Biochemist: A threonine at the very tip of the chain marks one edge of this site. The target is a nuclease A inhibitor-like protein from Sphingobacteriaceae, and the binder is a 65-residue helical minibinder.

Target: MSLQSNLERAANGLVMMSESEYPFDYISSEETALSPALALKLTGKPEGTLITTTTLDYLLRNLTDPSSGSVSSAEAEQYQQMAAALKDSLKELTVYRVGDVQVDVLILGLTAGGKVAGMRTKLIET

Starting binder: DYERRRRSYERYYRASQRMRLSPEQRARLEDILRRLYEALQQGREDYKDYAQMLLGLFRQARRAA

Predicted complex (target, then binder):
């Protein structure tokens, strides 16, 4: 049972709800440190692209809360389970937002082996 | 770009007029749109919350039978 398989199972069928509905895809790197520079490299976007950070809880704030009105109770539970799997599997979880309208979203942390891994998605903000 | 964002959200308002919404859903939609517009005019970041709620409402309404 691999880290990748566990995270893909937890994220199966879920999307980052925005004007797009992009799934959560597994991503990993041989790098051992989290940084905005690594996040940029993983997206392939050009140098100078806007990079901001947030937390996983903030990213998923409306998707994990059935009272938000964004999701059903069943959907909220699925997002909660994905968040828990990420938190259980990775240390120092950080969300990198790369871009400003078409935003690449990288949920990254450190594996037990000390390397960077996580999930990637995309959103469109107006 | 405030104008681009405003036009995008006006598109959502028009789309909502073609949907069959319950009175409860309609009231909620109008409240969300009002709050979204206010946040945009005031330059507040919480417009993002209202936008996500709006998309959730549309998604739920399209799936309801």
């Amino acid at each position: 049972m691999s880290l990748q398989s566990n995270l893909e199972r937890a994220a199966n069928g879920l999307v980052m709800m925005s004007e797009s509905e992009y799934p959560f895809d597994y991503i990993s790197s041989e790098e051992t440190a989290l940084s905005p520079a690594l996040a940029l490299k993983l997206t392939g976007k050009p140098e100078g692209t806007l990079i901001t950070t947030t937390t996983l809880d903030y990213l998923l704030r409306n998707l994990t809360d059935p009272s938000s009105g964004s999701v059903s109770s069943a959907e909220a539970e699925q997002y909660q389970q994905m968040a828990a799997a990420l938190k259980d599997s990775l240390k120092e979880l950080t969300v990198y937002r790369v871009g400003d309208v078409q935003v690449d979203v990288l949920i990254l942390g450190l594996t037990a082996g000390g390397k960077v891994a996580g999930m990637r998605t995309k959103l469109i903000e107006t | 770009d405030y104008e681009r964002r405003r036009r995008s959200y006006e598109r959502y308002y028009r789309a909502s007029q073609r949907m069959r919404l319950s009175p409860e859903q309609r009231a909620r939609l109008e409240d969300i749109l009002r709050r979204l517009y206010e946040a945009l005019q005031q330059g507040r970041e919480d417009y993002k919350d209202y936008a996500q709620m709006l998309l959730g409402l549309f998604r739920q309404a399209r799936r309801a039978a």

Structural biologist: Every structure and binding effect here comes from computation, not experiment.

Biochemist: The first step is R5K+M53I, in binder helices 1 and 3. The start has no reliable placement, so the old contacts are unknown. Would the variant lose grip?

Structural biologist: No, its predicted grip tightens, and both mutations stay. K5 rests against the target's T126, while I53 grazes N62 and the S68–S70 loop. Either mutation could be responsible.

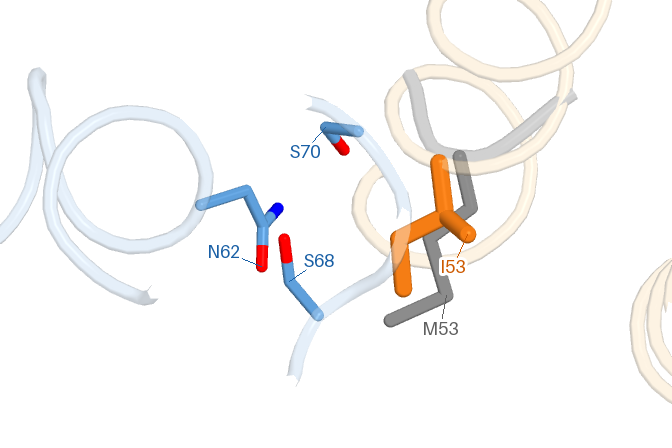
M53I near target N62, S68 and S70, with the old side chain gray, the new one orange and target residues blue. Here and below, any dashes link polar atoms that lie close in one sampled model; the text counts only contacts that most of the models share.

Biochemist: Is complex formation favoured by K5L+R28E? K5 touches target T126, and R28, in helix 2, hydrogen-bonds to the target's S68 backbone.

Structural biologist: Disfavoured in the model, with no dependable pose left. Both positive charges go, and glutamate cannot donate that hydrogen bond, but the blame can't be divided.

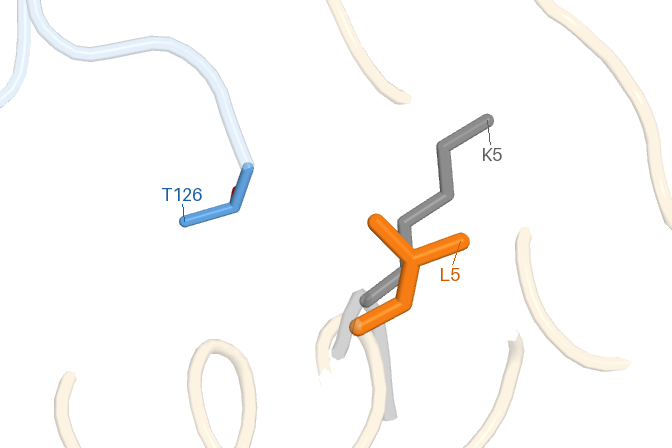
K5L beside target T126.

Biochemist: In helix 3, R59 lies against target M17 and pairs with E21, while Q60 hydrogen-bonds to the backbone of G69 and S70. Does R59Q+Q60E tighten or loosen the complex?

Structural biologist: It loosens the modelled complex greatly, leaving its arrangement uncertain. Losing a salt bridge and adding negative charge near an acidic surface could both contribute.

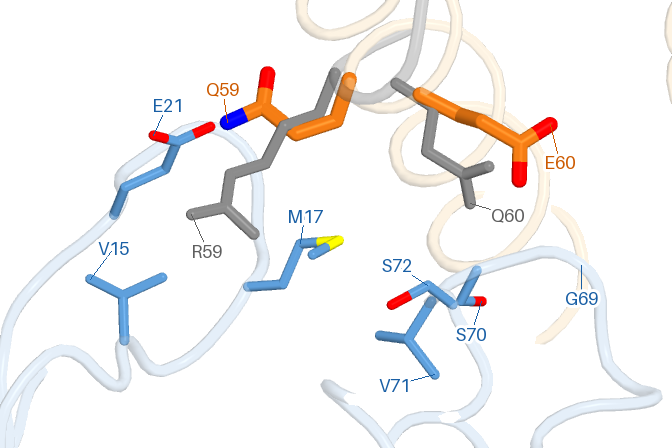
R59Q+Q60E laid onto the earlier pose, near target M17, E21, G69 and S70.

Biochemist: What would you expect from A15Q? That helix 1 alanine has no consistent target contact.

Structural biologist: Stronger binding, probably, so it joins the best design so far. Q15 makes no lasting contact either, though binder Q52 now packs against target M17. Any benefit seems indirect.

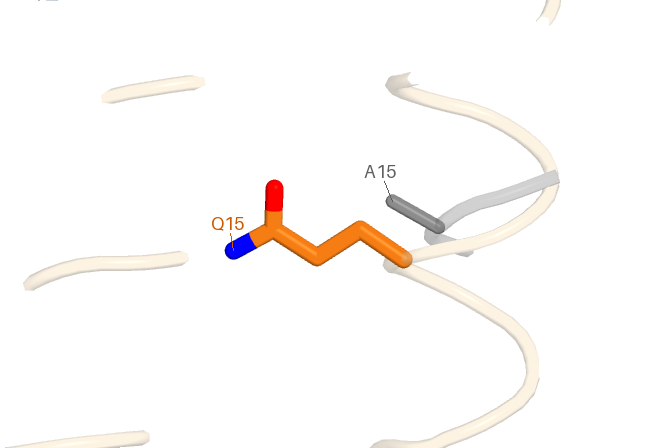
A15Q, with no target residue close enough to draw.

Biochemist: Its neighbour S16 also stays clear of the target. Does S16V lose affinity?

Structural biologist: No, it gains predicted affinity and is kept. V16 remains off the interface, but binder Q52 settles against N62, and L57 against G69 and S70, while Q60 loses its bond to G69. Perhaps valine adjusts how the binder's helices sit together.

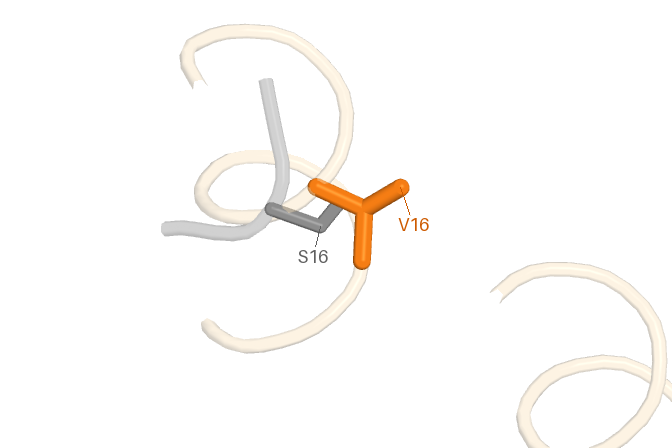
S16V, with no target residue near enough to show.

Biochemist: Binder I53 now nestles against target S68 and S70. Briefly, what is the expected effect of I53L?

Structural biologist: It's expected to diminish binding sharply. Leucine leaves the loop for N62, which gains a bond to the binder's D49 backbone but loses packing with Q52. The two side chains are isomers, so shape probably matters here.

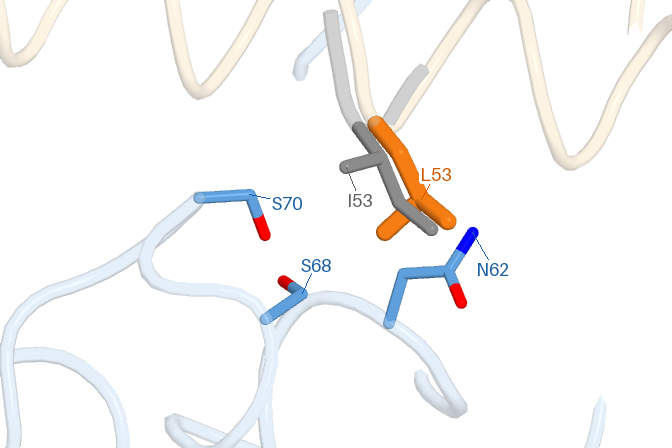
I53L among target N62, S68 and S70.

Biochemist: R62, in binder helix 3, forms a salt bridge with target E21. Would R62W weaken the grip?

Structural biologist: Yes, the predicted grip loosens drastically. Tryptophan finds no stable partner, and several helix 3 contacts go, including Q60's to target E75. New bonds to the S18 and G69 backbones apparently can't replace the charge pair.

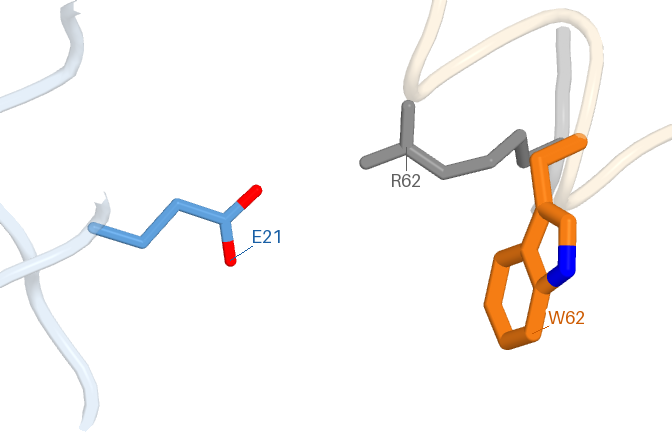
R62W near target E21.

Biochemist: Does K5Y favour complex formation? The binder's lysine leans on T126.

Structural biologist: It's strongly disfavoured in the prediction. Tyrosine still touches T126, and binder Q52 slips off M17. That hardly explains the size of the drop, though lysine's charge may suit the target's acidic end.

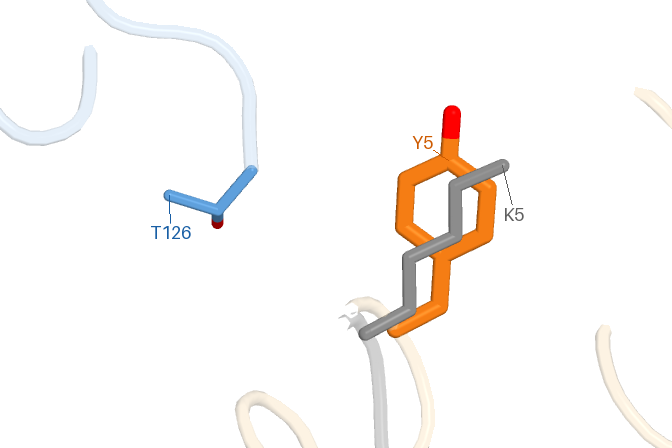
K5Y next to target T126.

Biochemist: In helix 3, K48 packs against target E125, and I53 against S68 and S70. Does K48N+I53Y tighten the complex?

Structural biologist: It loosens the computed complex considerably. N48 hydrogen-bonds to E125 and Y53 to N62, but N62 loses its bond to binder D49 and its packing with Q52. The ring may crowd those neighbours, and the lost charge may also count.

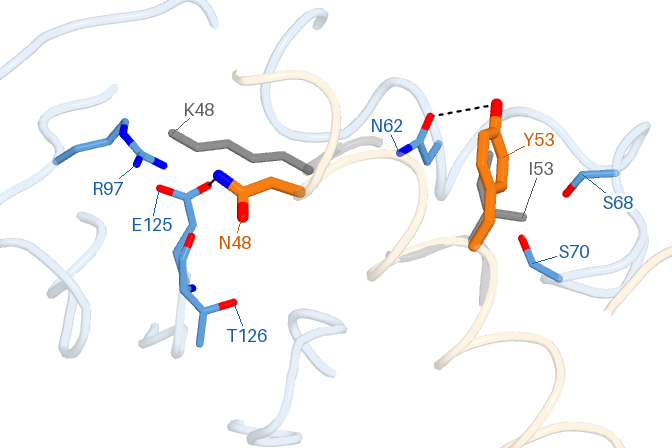
K48N+I53Y with target N62, S68, S70 and E125.

Biochemist: L57, further along helix 3, covers target G69 and S70. What should I expect from L57F?

Structural biologist: Weaker binding, likely. Phenylalanine touches only G69. Binder Q60 regains its G69 bond, but both Q60 and R63 lose target E75, and Q52 loses packing with N62. The larger ring may nudge the helix out of position.

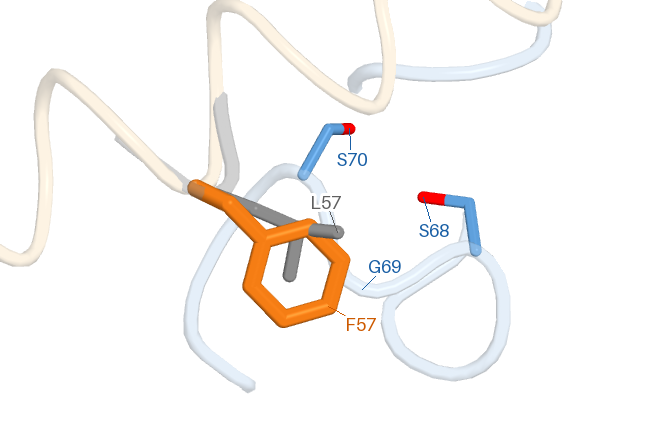
L57F against target S68, G69 and S70.

Biochemist: Does K5Y+R63Y cost affinity? K5 contacts T126, and R63, in helix 3, pairs with target E75.

Structural biologist: Yes, much predicted affinity is lost, along with any trustworthy pose. Tyrosine can't form that salt bridge, but K5Y is very damaging alone, so R63Y's share is unclear.

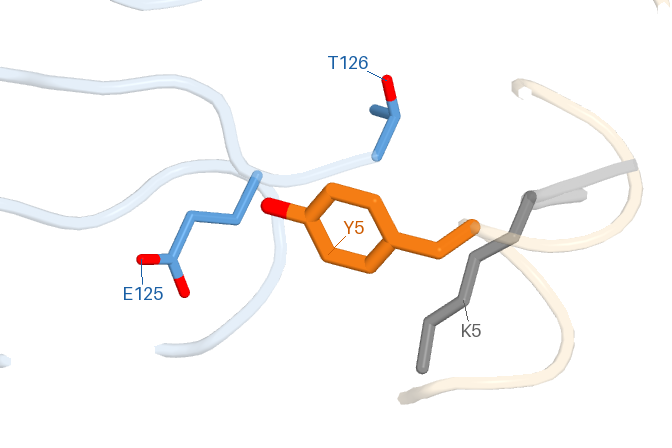
K5Y near target E125 and T126.

Biochemist: R11, in helix 1, makes a salt bridge with target E19. What's the short answer for R11Y?

Structural biologist: Binding is expected to fall steeply. Y11 holds no regular contact, binder Y12 stops packing on E19, and Q52 comes off M17. The charge pair plausibly anchors helix 1 to this loop.

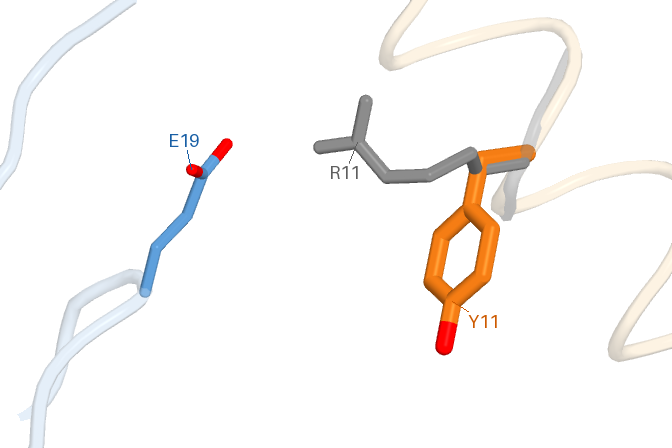
R11Y beside target E19.

Biochemist: Binder R59 lies along target M17. Would R59H lose grip?

Structural biologist: Yes, the modelled grip is far looser. Histidine touches M17 and even hydrogen-bonds to E21, and binder Q60 bonds to G69, but Q60 loses E75 and Q52 loses M17. A short, mostly neutral ring probably can't match arginine's reach and charge.

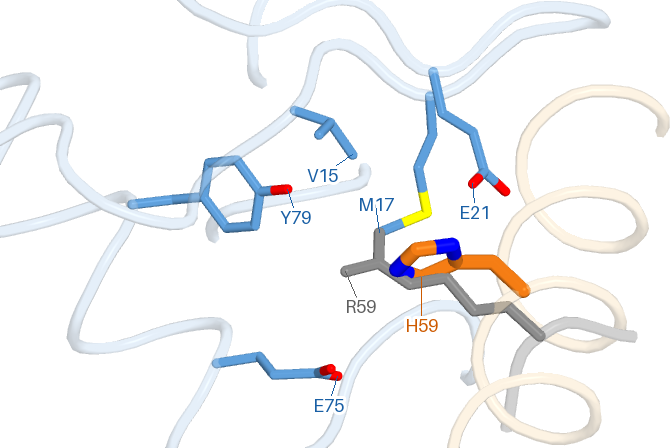
R59H among target M17, E21 and E75.

Biochemist: Q52, in helix 3, packs against target M17 and N62, hydrogen-bonding to the former's backbone and to N62. L57 rests on G69 and S70. Is formation favoured by Q52N+L57F?

Structural biologist: Heavily disfavoured, by prediction, with no convincing placement. L57F alone does less harm, which suggests asparagine is too short to span M17 and N62.

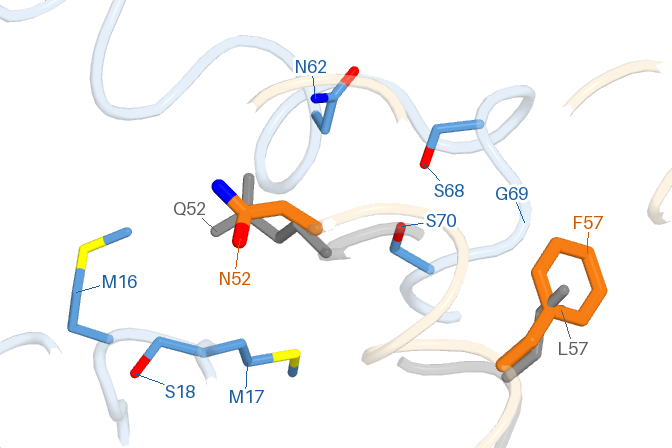
Q52N+L57F near target M17, N62, G69 and S70.

Biochemist: Binder K48 packs against E125. Does K48R tighten or loosen the complex?

Structural biologist: It tightens the modelled complex and is carried forward, although Q52's packing on M17 goes. Arginine keeps the E125 contact and adds a salt bridge, probably because its longer, forked side chain meets the carboxylate more easily.

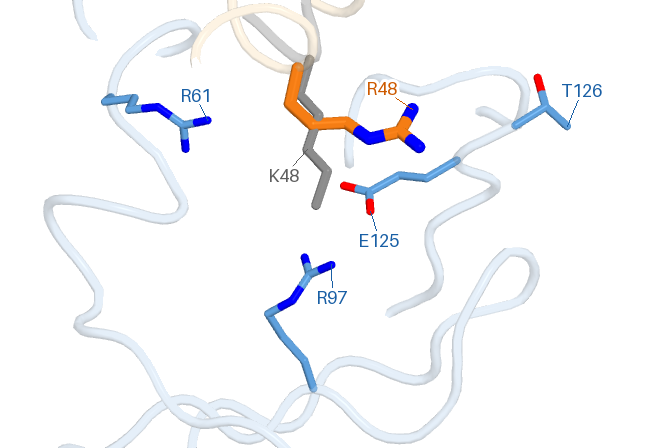
K48R with target R61, E125 and T126.

Biochemist: Binder Q60 packs on S70 and hydrogen-bonds to its backbone and to E75. What would Q60N do?

Structural biologist: Expect weaker binding, most likely. Asparagine bonds to the G69 and S70 backbones but gives up E75 and the S70 packing. One carbon shorter, it apparently can't reach both loop and helix.

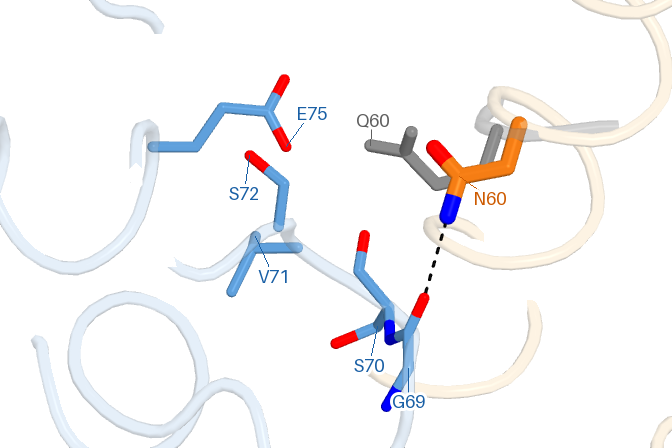
Q60N near target G69, S70 and E75.

Biochemist: Binder R28 only brushes target S68 and G69, while I53 packs against N62 and S68. Does R28N+I53T lose affinity?

Structural biologist: Yes, predicted affinity drops sharply. N28 loses touch with the target. T53 bonds to the S68 backbone and meets G69, but binder L57 and Q60 lose packing on S70, and Q60 loses E75. Threonine may be too small and polar, though R28N could contribute.

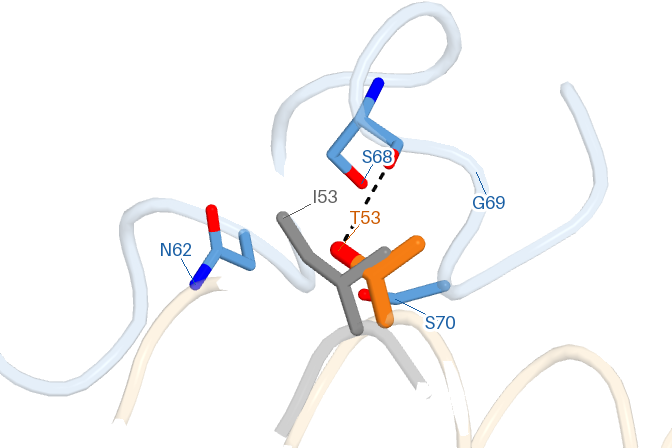
I53T among target N62, S68, G69 and S70.

Biochemist: Which design comes out best overall?

Structural biologist: The one carrying R5K+A15Q+S16V+K48R+M53I. Its predicted binding is far better than the start's, and its interface is modelled with confidence.

Final binder: DYERKRRSYERYYRQVQRMRLSPEQRARLEDILRRLYEALQQGREDYRDYAQILLGLFRQARRAA

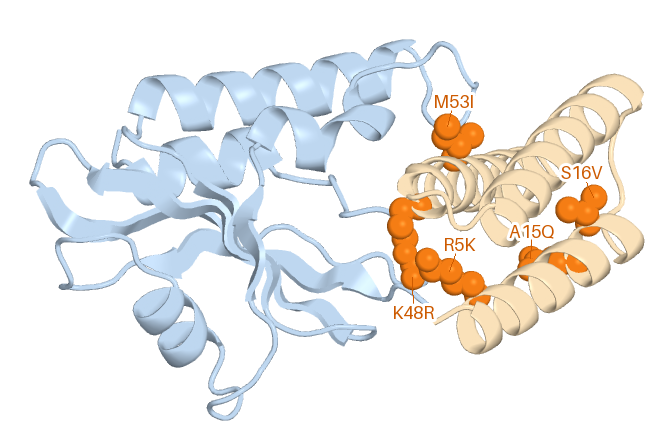
The final complex, with the target pale blue, the binder pale orange and side chains that differ from the start as orange spheres.

Biochemist: So what does this target want?

Structural biologist: The predictions favour arginines facing its glutamates: binder R11 with E19, R48 with E125, R59 and R62 with E21, and R63 with E75, though R63 is never changed alone. Between them, full-length glutamines at 52 and 60 link M17 to N62 and S70 to E75. Isoleucine at 53 and leucine at 57 suit the S68–S70 loop.

Binder R4, S8, Y12, D49 and L55 also contact the target, but their alternatives are untested. K5, Q15 and V16 are worth keeping, though none makes a steady contact in the final model.

The predictions argue against replacing the positive charges with aromatic rings, shortening the glutamines, or reshaping the side chains against that loop. A new hydrogen bond is no guarantee of progress when the contacts around it are lost.